Biochemist: The target is a ribosomal-protein-alanine N-acetyltransferase from Camelimonas. What is the site like?

Structural biologist: It spans helix, strands and loops, mixing aromatic and aliphatic side chains with charged ones.

Biochemist: The target sequence is: MSVLRWPWGSSEELVTQRLQPACAAVLAHIHAASFAHGWDEEAMAAMILDDMIQSDGLFASGQPVAPVAFVLSRCVLDEAEILTIAVSDRWRGRRASLRLLQHHLQCLAARGVRTVHLEVEEGNAPALHLYDRFGFIRTGERKGYYARADGSRATAVLMSREL

The starting binder, a nanobody numbered sequentially along its chain, is: EVQLQASGGGLVQPGGSLRLSCAASGILTFFYAMSWYRQAPGKQREVVATIKVGGSTNYQDSVEGRFTISRDMAKNTVYLQMNSLKPEDTAVYFCNAESGRQFKVEYWGQGTQVTVSS

The two are predicted to dock like this:
Amino acid sequence: MSVLRWPWGSSEELVTQRLQPACAAVLAHIHAASFAHGWDEEAMAAMILDDMIQSDGLFASGQPVAPVAFVLSRCVLDEAEILTIAVSDRWRGRRASLRLLQHHLQCLAARGVRTVHLEVEEGNAPALHLYDRFGFIRTGERKGYYARADGSRATAVLMSREL
Amino acid sequence: EVQLQASGGGLVQPGGSLRLSCAASGILTFFYAMSWYRQAPGKQREVVATIKVGGSTNYQDSVEGRFTISRDMAKNTVYLQMNSLKPEDTAVYFCNAESGRQFKVEYWGQGTQVTVSS
């Protein structure tokens, strides 16, 4: 069991910090539970080790390789793209993702990023609300190359924020 | 938007080599996996090689040992080194990229012709 559960976790027991490669299995588990197309452990480890990727997690005290939420962004020059943000089922609340994203954006700014981009599904109201609260604005849509399935939306909303 | 531009095809004699490249341009061009496909006249398009963000590769049996897929993450470019080419490698080669986030989204480049004449 690589995902921690806290009964009524105190906010002082959660810390944000850079991910370690040892976290990769937990990241893959959280990601697969959050998205239809999960990324595997090998990919997670490679991304954590990649100097171009900022990787941050939200951790319960005493569990340094079992984050309860994480975020990955790819940085190129002064721009970054949020690749994914995921929170384990037990910790799904807007406060966990708020703390994590706040820390992550501060880390991006500290490494010289000035503009952050992301893509979010049009129907993902929780994620859209989160990004709106953090000052992201809509910049467009991604069309033409999306795979379609019965009943699924093909449109992604593009958003950006200046840091 | 995202565009994939494949290049490097051509005419080569059996036993020769070619190097294909496919560069992605646009915003938000991180891809979980990139692949090369090929389609010979009258046949179905088939996957030739795939490389994932971790560097893991898979090859079609008929090309393993002769073809090498590689990726430059900083340039968003995937390459296919094709050695010991055979007439049966003659096809239009296409690059493909998969985002892999919330849902599987694939992007396709225009094809580049590879002809191996005996």

Structural biologist: All the structures and outcomes here come from prediction rather than measurement, so real binding may differ.

Biochemist: Is this binder improved by Tyr32His in CDR1?

Structural biologist: It appears not; predicted binding worsens. Tyrosine rests against target Trp39 and Ala43, while the smaller histidine keeps only Trp39. Binder Lys52 also loses its salt bridge to target Asp40. The starting design remains the template, the best so far.

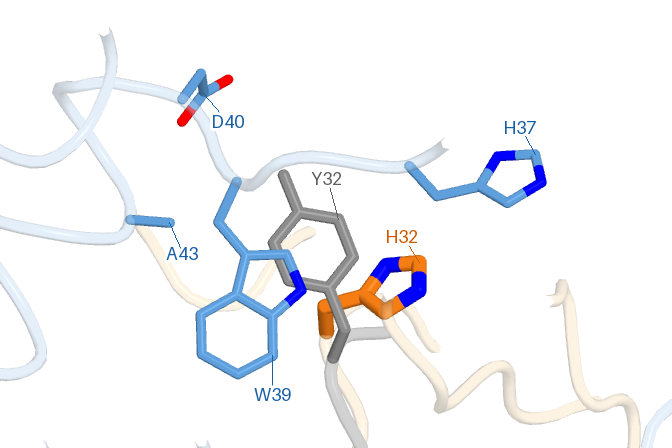
Tyr32His near target Trp39, Asp40 and Ala43, with the old side chain gray, the new one orange and target residues blue. Only one of the repeated predictions is pictured each time, with dashes for its possible hydrogen bonds; a bond that most other predictions lack is treated as absent in the text.

Biochemist: Verdict on Phe30Asp and Tyr32Phe, with Phe103Tyr in CDR3?

Structural biologist: Highly detrimental in the prediction, with no reliable pose. Binder Phe30 normally sits against target Trp39, Met47, Arg74 and Leu83, and Phe103 against target Glu121 and Tyr146. Aspartate seems ill suited to the largely greasy patch at 30, but the edits cannot be separated.

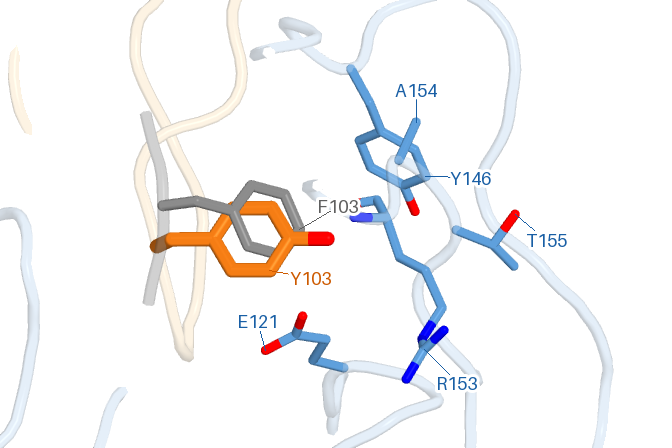
Phe103Tyr laid onto the template's pose, near target Glu121 and Tyr146.

Biochemist: Rate Leu28Asn in CDR1: helps, hurts, or neutral?

Structural biologist: It is predicted to hurt badly. Leucine nestles among target Glu81, His117, Leu118, Glu119 and Leu158, whereas the variant finds no convincing placement. Asparagine is similar in size, so its polarity is the likely problem.

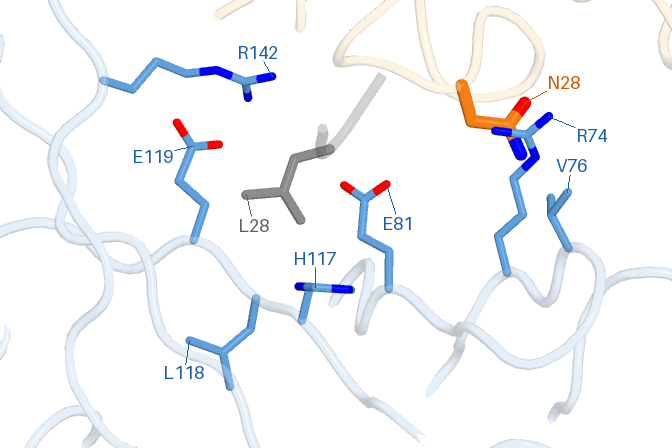
Leu28Asn laid onto the template's pose, near target Glu81, His117 and Leu118.

Biochemist: Estimate whether Leu28Arg, Tyr32Arg and Arg101Asn improve, impair, or maintain binding.

Structural biologist: They likely impair it severely, leaving the pose uncertain. Two packing side chains become charged, and CDR3 gives up the arginine that forms salt bridges with target Glu81 and Glu119. Any of these could contribute.

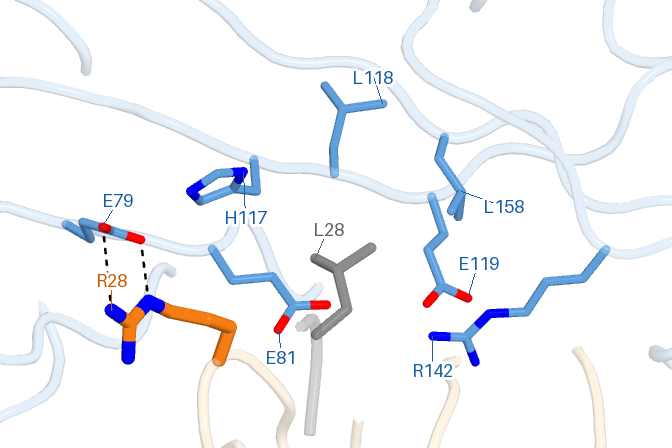
Leu28Arg near target Glu81, His117, Glu119 and Leu158.

Biochemist: Assess whether Tyr32Phe, Gln102Phe and Lys104Val damage binding.

Structural biologist: They do; predicted binding suffers greatly, and no dependable complex emerges. In the template's CDR3, Gln102 lies against target Phe35 and Lys104 only grazes target His37. With the hydroxyl at binder position 32 also gone, the cause is unresolved.

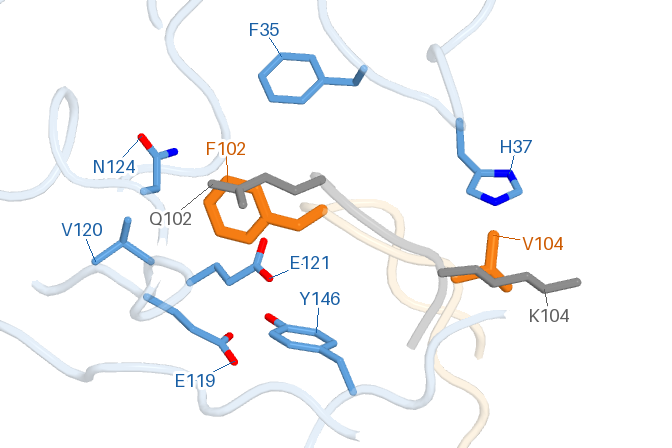
Gln102Phe and Lys104Val near target Phe35 and His37.

Biochemist: Can a design with Leu28Tyr, Tyr32Trp and, in CDR2, Lys52Ser out-bind the template?

Structural biologist: No, it is predicted to fall far short, without a credible pose. Larger rings may crowd the two CDR1 positions, and serine cannot replace lysine's salt bridge to target Asp40.

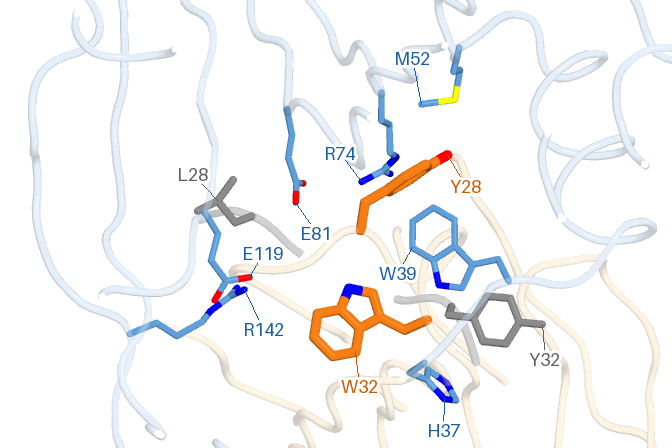
Leu28Tyr and Tyr32Trp laid onto the template's pose, near target Trp39, Glu81 and Glu119.

Biochemist: Is the binder improved by Gly100Leu in CDR3?

Structural biologist: It appears not; modelled binding worsens. Glycine's backbone hydrogen-bonds to target Trp39. Leucine instead reaches target Trp39, Met47 and Leu83, the patch binder Phe30 already uses. The pose shifts, Phe30 loses Trp39, and binder Leu28 loses target His117 and Leu118, suggesting that the new side chain competes for occupied space.

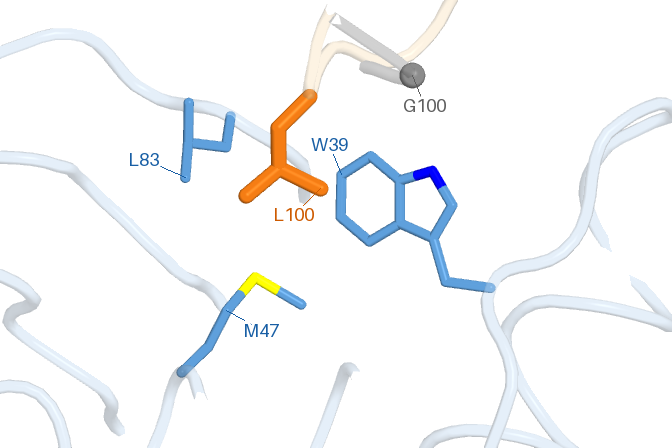
Gly100Leu near target Trp39, Met47 and Leu83, with the old binder laid onto the new pose.

Biochemist: Verdict on Leu28Tyr, Thr29Trp and Gly54Leu?

Structural biologist: Strongly detrimental, as computed, with no trustworthy placement. Binder Thr29 only brushes target Arg74 and Glu81, and Gly54 in CDR2 skims target Glu42 and Ala46. Those spots may lack room, though replacing the well-packed Leu28 could be enough by itself.

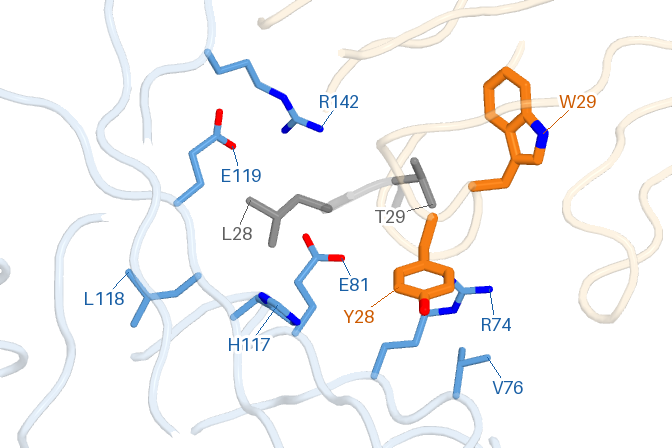
Leu28Tyr and Thr29Trp laid onto the template's pose, near target Arg74, Glu81 and His117.

Biochemist: Rate Gly54Ala alone: helps, hurts, or neutral?

Structural biologist: It hurts, by the prediction. The added methyl meets target Glu42, but binder framework residues Met73 and Asn76 lose their hydrogen bonds to target Arg74, and binder Leu28 loses target Leu118. Glycine may let this loop sit comfortably beside the helix.

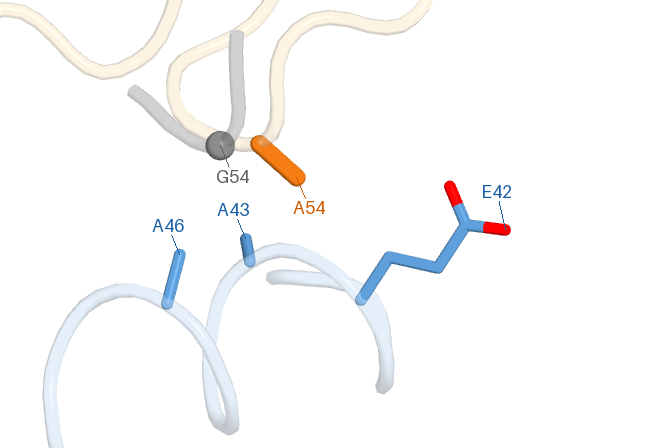
Gly54Ala near target Glu42, Ala43 and Ala46.

Biochemist: Estimate whether Glu98Pro in CDR3 improves, impairs, or maintains binding.

Structural biologist: It likely improves it. Glutamate packs and hydrogen-bonds with target His37, while proline makes no lasting target contact. Elsewhere, binder Val2 gains packing with target Arg142 and binder Arg101 with target Glu119, though binder Gly100 and Tyr107 lose hydrogen bonds. The contacts don't readily explain the gain; proline may steady the loop. This design becomes the template.

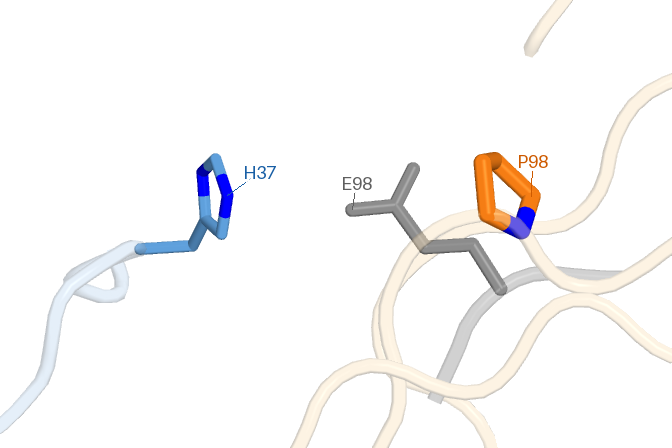
Glu98Pro near target His37.

Biochemist: Assess whether Lys52Arg damages binding.

Structural biologist: It does; expected binding suffers. Lysine pairs with target Asp40, but arginine settles on no target residue. The charge is unchanged, so the salt bridge probably depends on lysine's length and shape.

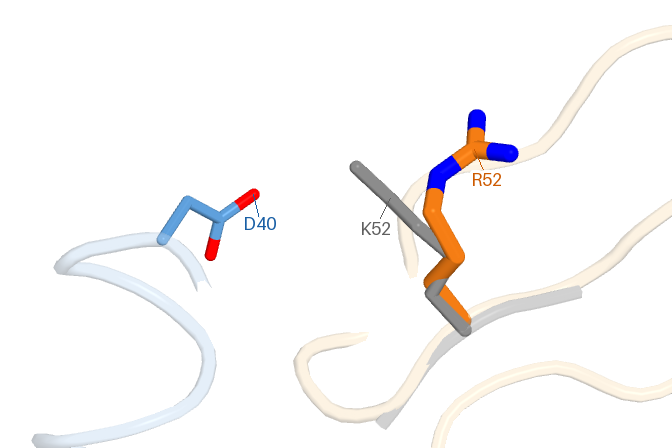
Lys52Arg near target Asp40.

Biochemist: Can Tyr32Phe on its own out-bind the template?

Structural biologist: No, it falls far short in the prediction and has no reliable pose. In this template, tyrosine packs against target Trp39 and Ala43 and hydrogen-bonds to both the backbone and side chain of target Asp40. Only the hydroxyl is removed, which suggests that it anchors the ring.

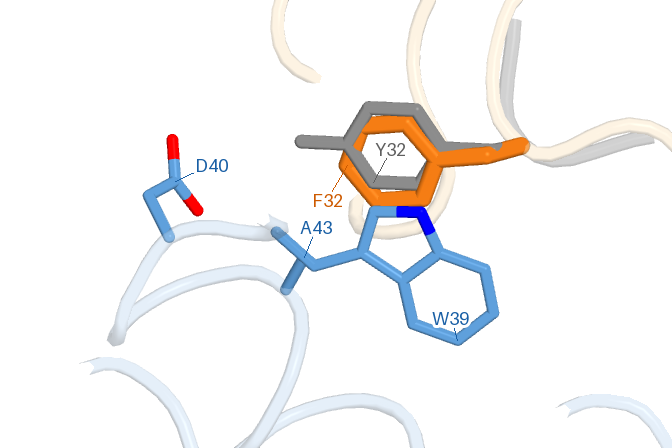
Tyr32Phe near target Trp39, Asp40 and Ala43.

Biochemist: Is the binder improved by Leu28Asp?

Structural biologist: It appears not; predicted binding worsens sharply, and the placement becomes uncertain. Leucine here lies against target His117, Leu118 and Leu158. Aspartate would put a negative charge near target Glu81 and Glu119, but neutral asparagine also fares badly, so lost hydrophobic packing is the simpler explanation.

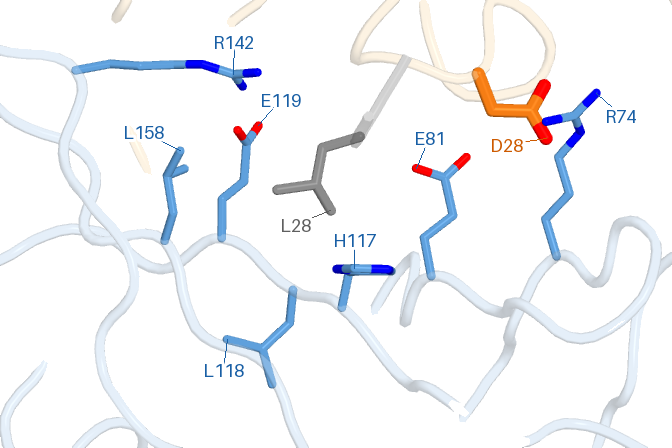
Leu28Asp laid onto the template's pose, near target Glu81, His117, Leu118 and Leu158.

Biochemist: Verdict on Ser99Trp, Lys104Ala and Tyr107Lys, all in CDR3?

Structural biologist: Beneficial, as modelled. Serine scarcely reaches the target, whereas tryptophan spreads across target His37, Gly38 and Trp39. Binder position 104 trades packing against His37 for a backbone-to-backbone hydrogen bond with target Ala147, and Lys107 keeps tyrosine's contact with target Tyr145. Binder Tyr32 loses its bond to the side chain of target Asp40 but keeps the one to its backbone. No single edit can take the credit, and all three enter the template.

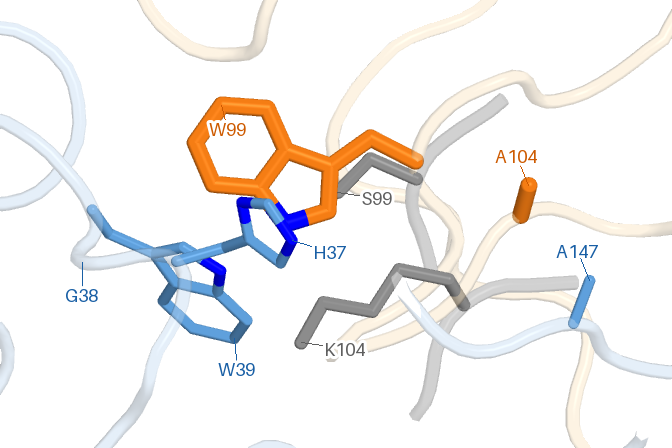
Ser99Trp and Lys104Ala near target His37, Gly38, Trp39 and Ala147, with the old binder laid onto the new pose.

Biochemist: Rate Ile27Ala, Phe30Ile and Tyr32Lys: helps, hurts, or neutral?

Structural biologist: They are expected to hurt greatly, with no convincing complex. Binder Ile27 bonds to target Arg142 through its backbone, which alanine could also do. Losing both aromatic rings against target Trp39 seems more serious, though neither loss is isolated here.

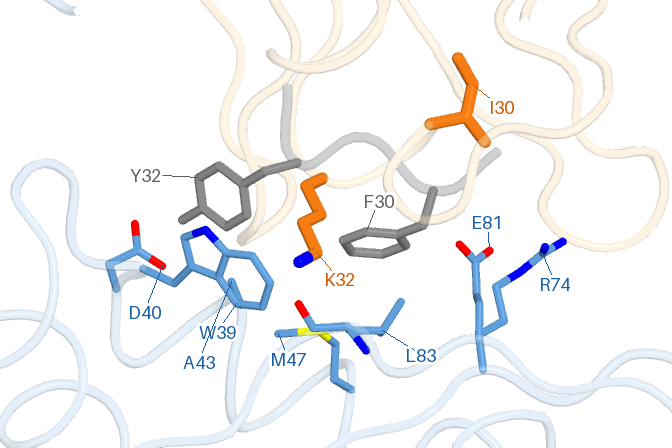
Phe30Ile and Tyr32Lys laid onto the template's pose, near target Trp39, Asp40, Met47 and Leu83.

Biochemist: Estimate whether Tyr32His, Gly54Ser and Ser56Asn improve, impair, or maintain binding.

Structural biologist: They likely impair it greatly, and no pose is dependable. Binder Gly54 and Ser56 make only glancing contact around target Glu42. Histidine at 32 and a side chain at 54 have each been unfavorable alone, so their costs may add up.

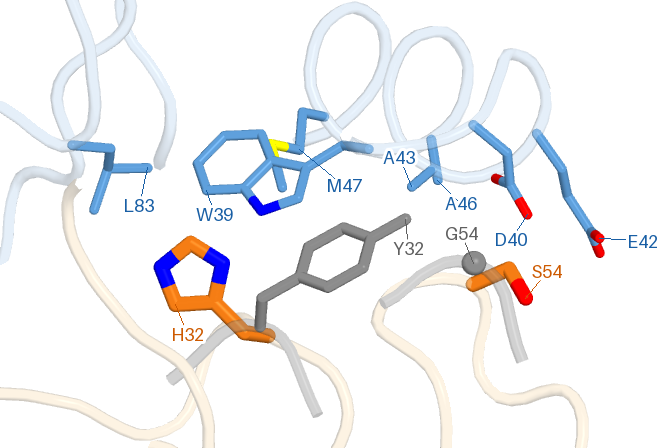
Tyr32His and Gly54Ser near target Trp39, Asp40, Glu42 and Ala43.

Biochemist: Assess whether Ile27Gln in CDR1 damages binding.

Structural biologist: It does; computed binding suffers. Glutamine keeps the backbone bond to target Arg142 and adds packing against target His117. Over in CDR3, however, Trp99 loses its packing with target Gly38 and Trp39, and Arg101 its packing with Trp39. New hydrogen bonds from binder Tyr32 and Trp99 apparently don't compensate.

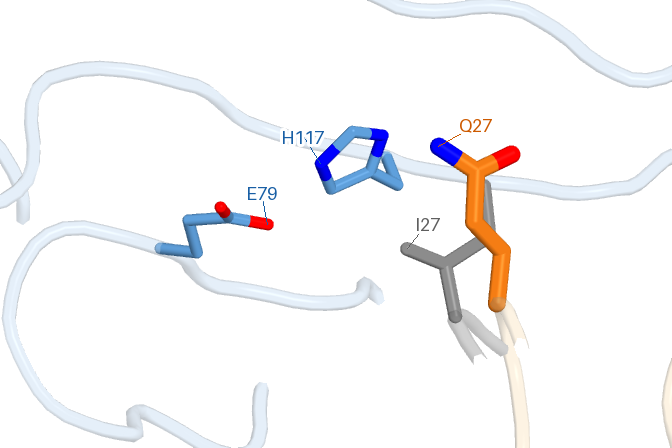
Ile27Gln near target Glu79 and His117.

Biochemist: Can the Gly54Trp variant out-bind the template?

Structural biologist: No, it is predicted to fall short. Where glycine hardly meets the target, tryptophan covers target Asp40, Glu42 and Ala43, but neighboring binder Val53 loses target Met47. As with alanine, a new contact here seems to disturb existing ones.

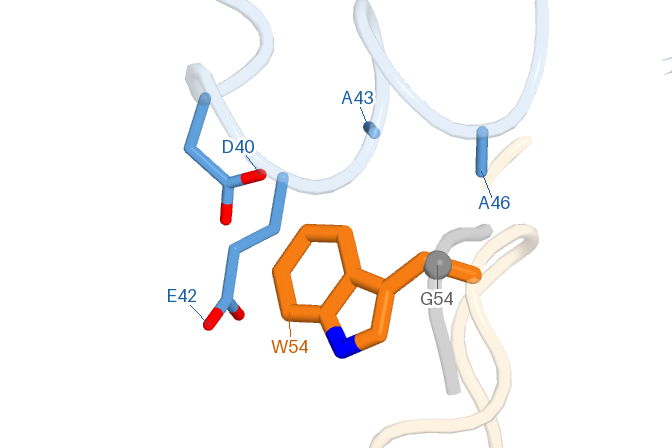
Gly54Trp near target Asp40, Glu42, Ala43 and Ala46.

Biochemist: Which design comes out best overall?

Structural biologist: The one carrying Glu98Pro, Ser99Trp, Lys104Ala and Tyr107Lys. It is predicted to bind far better than the start, with a confidently modelled interface.

Its sequence is: EVQLQASGGGLVQPGGSLRLSCAASGILTFFYAMSWYRQAPGKQREVVATIKVGGSTNYQDSVEGRFTISRDMAKNTVYLQMNSLKPEDTAVYFCNAPWGRQFAVEKWGQGTQVTVSS

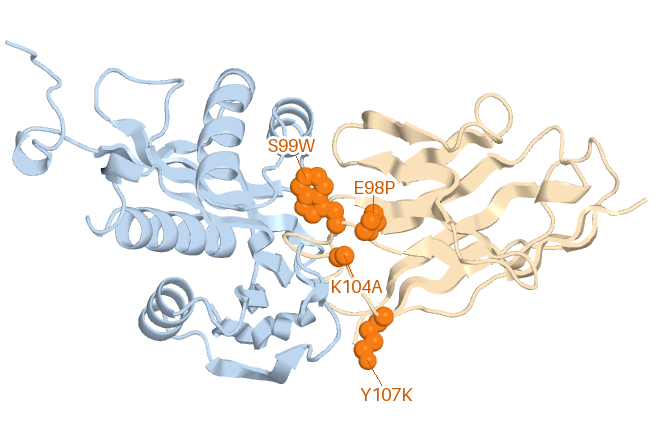
The whole final complex, with the target pale blue, the binder pale orange and side chains that differ from the start as orange spheres.

Biochemist: So what does this target want from a binder?

Structural biologist: In CDR1, the predictions favor Leu28 against target His117, Leu118 and Leu158, and Phe30 against target Trp39, Met47 and Leu83. They favor Tyr32, with its ring on target Trp39 and its hydroxyl available to target Asp40. In CDR2, they favor Lys52 for the salt bridge to Asp40, Val53 against target Ala43 and Met47, and glycine at 54.

In CDR3, they favor Pro98 and, as a set, Trp99, Ala104 and Lys107. The best model also has binder Arg101 pairing with target Glu81 and Glu119, and binder residues 103 to 107 running along target Tyr145 to Ala147, though no single edit tests these contacts.

The predictions argue against polar replacements at binder 27 or 28, losing the hydroxyl at 32, arginine at 52, and added bulk at 54 or 100, where new contacts come at the expense of established ones.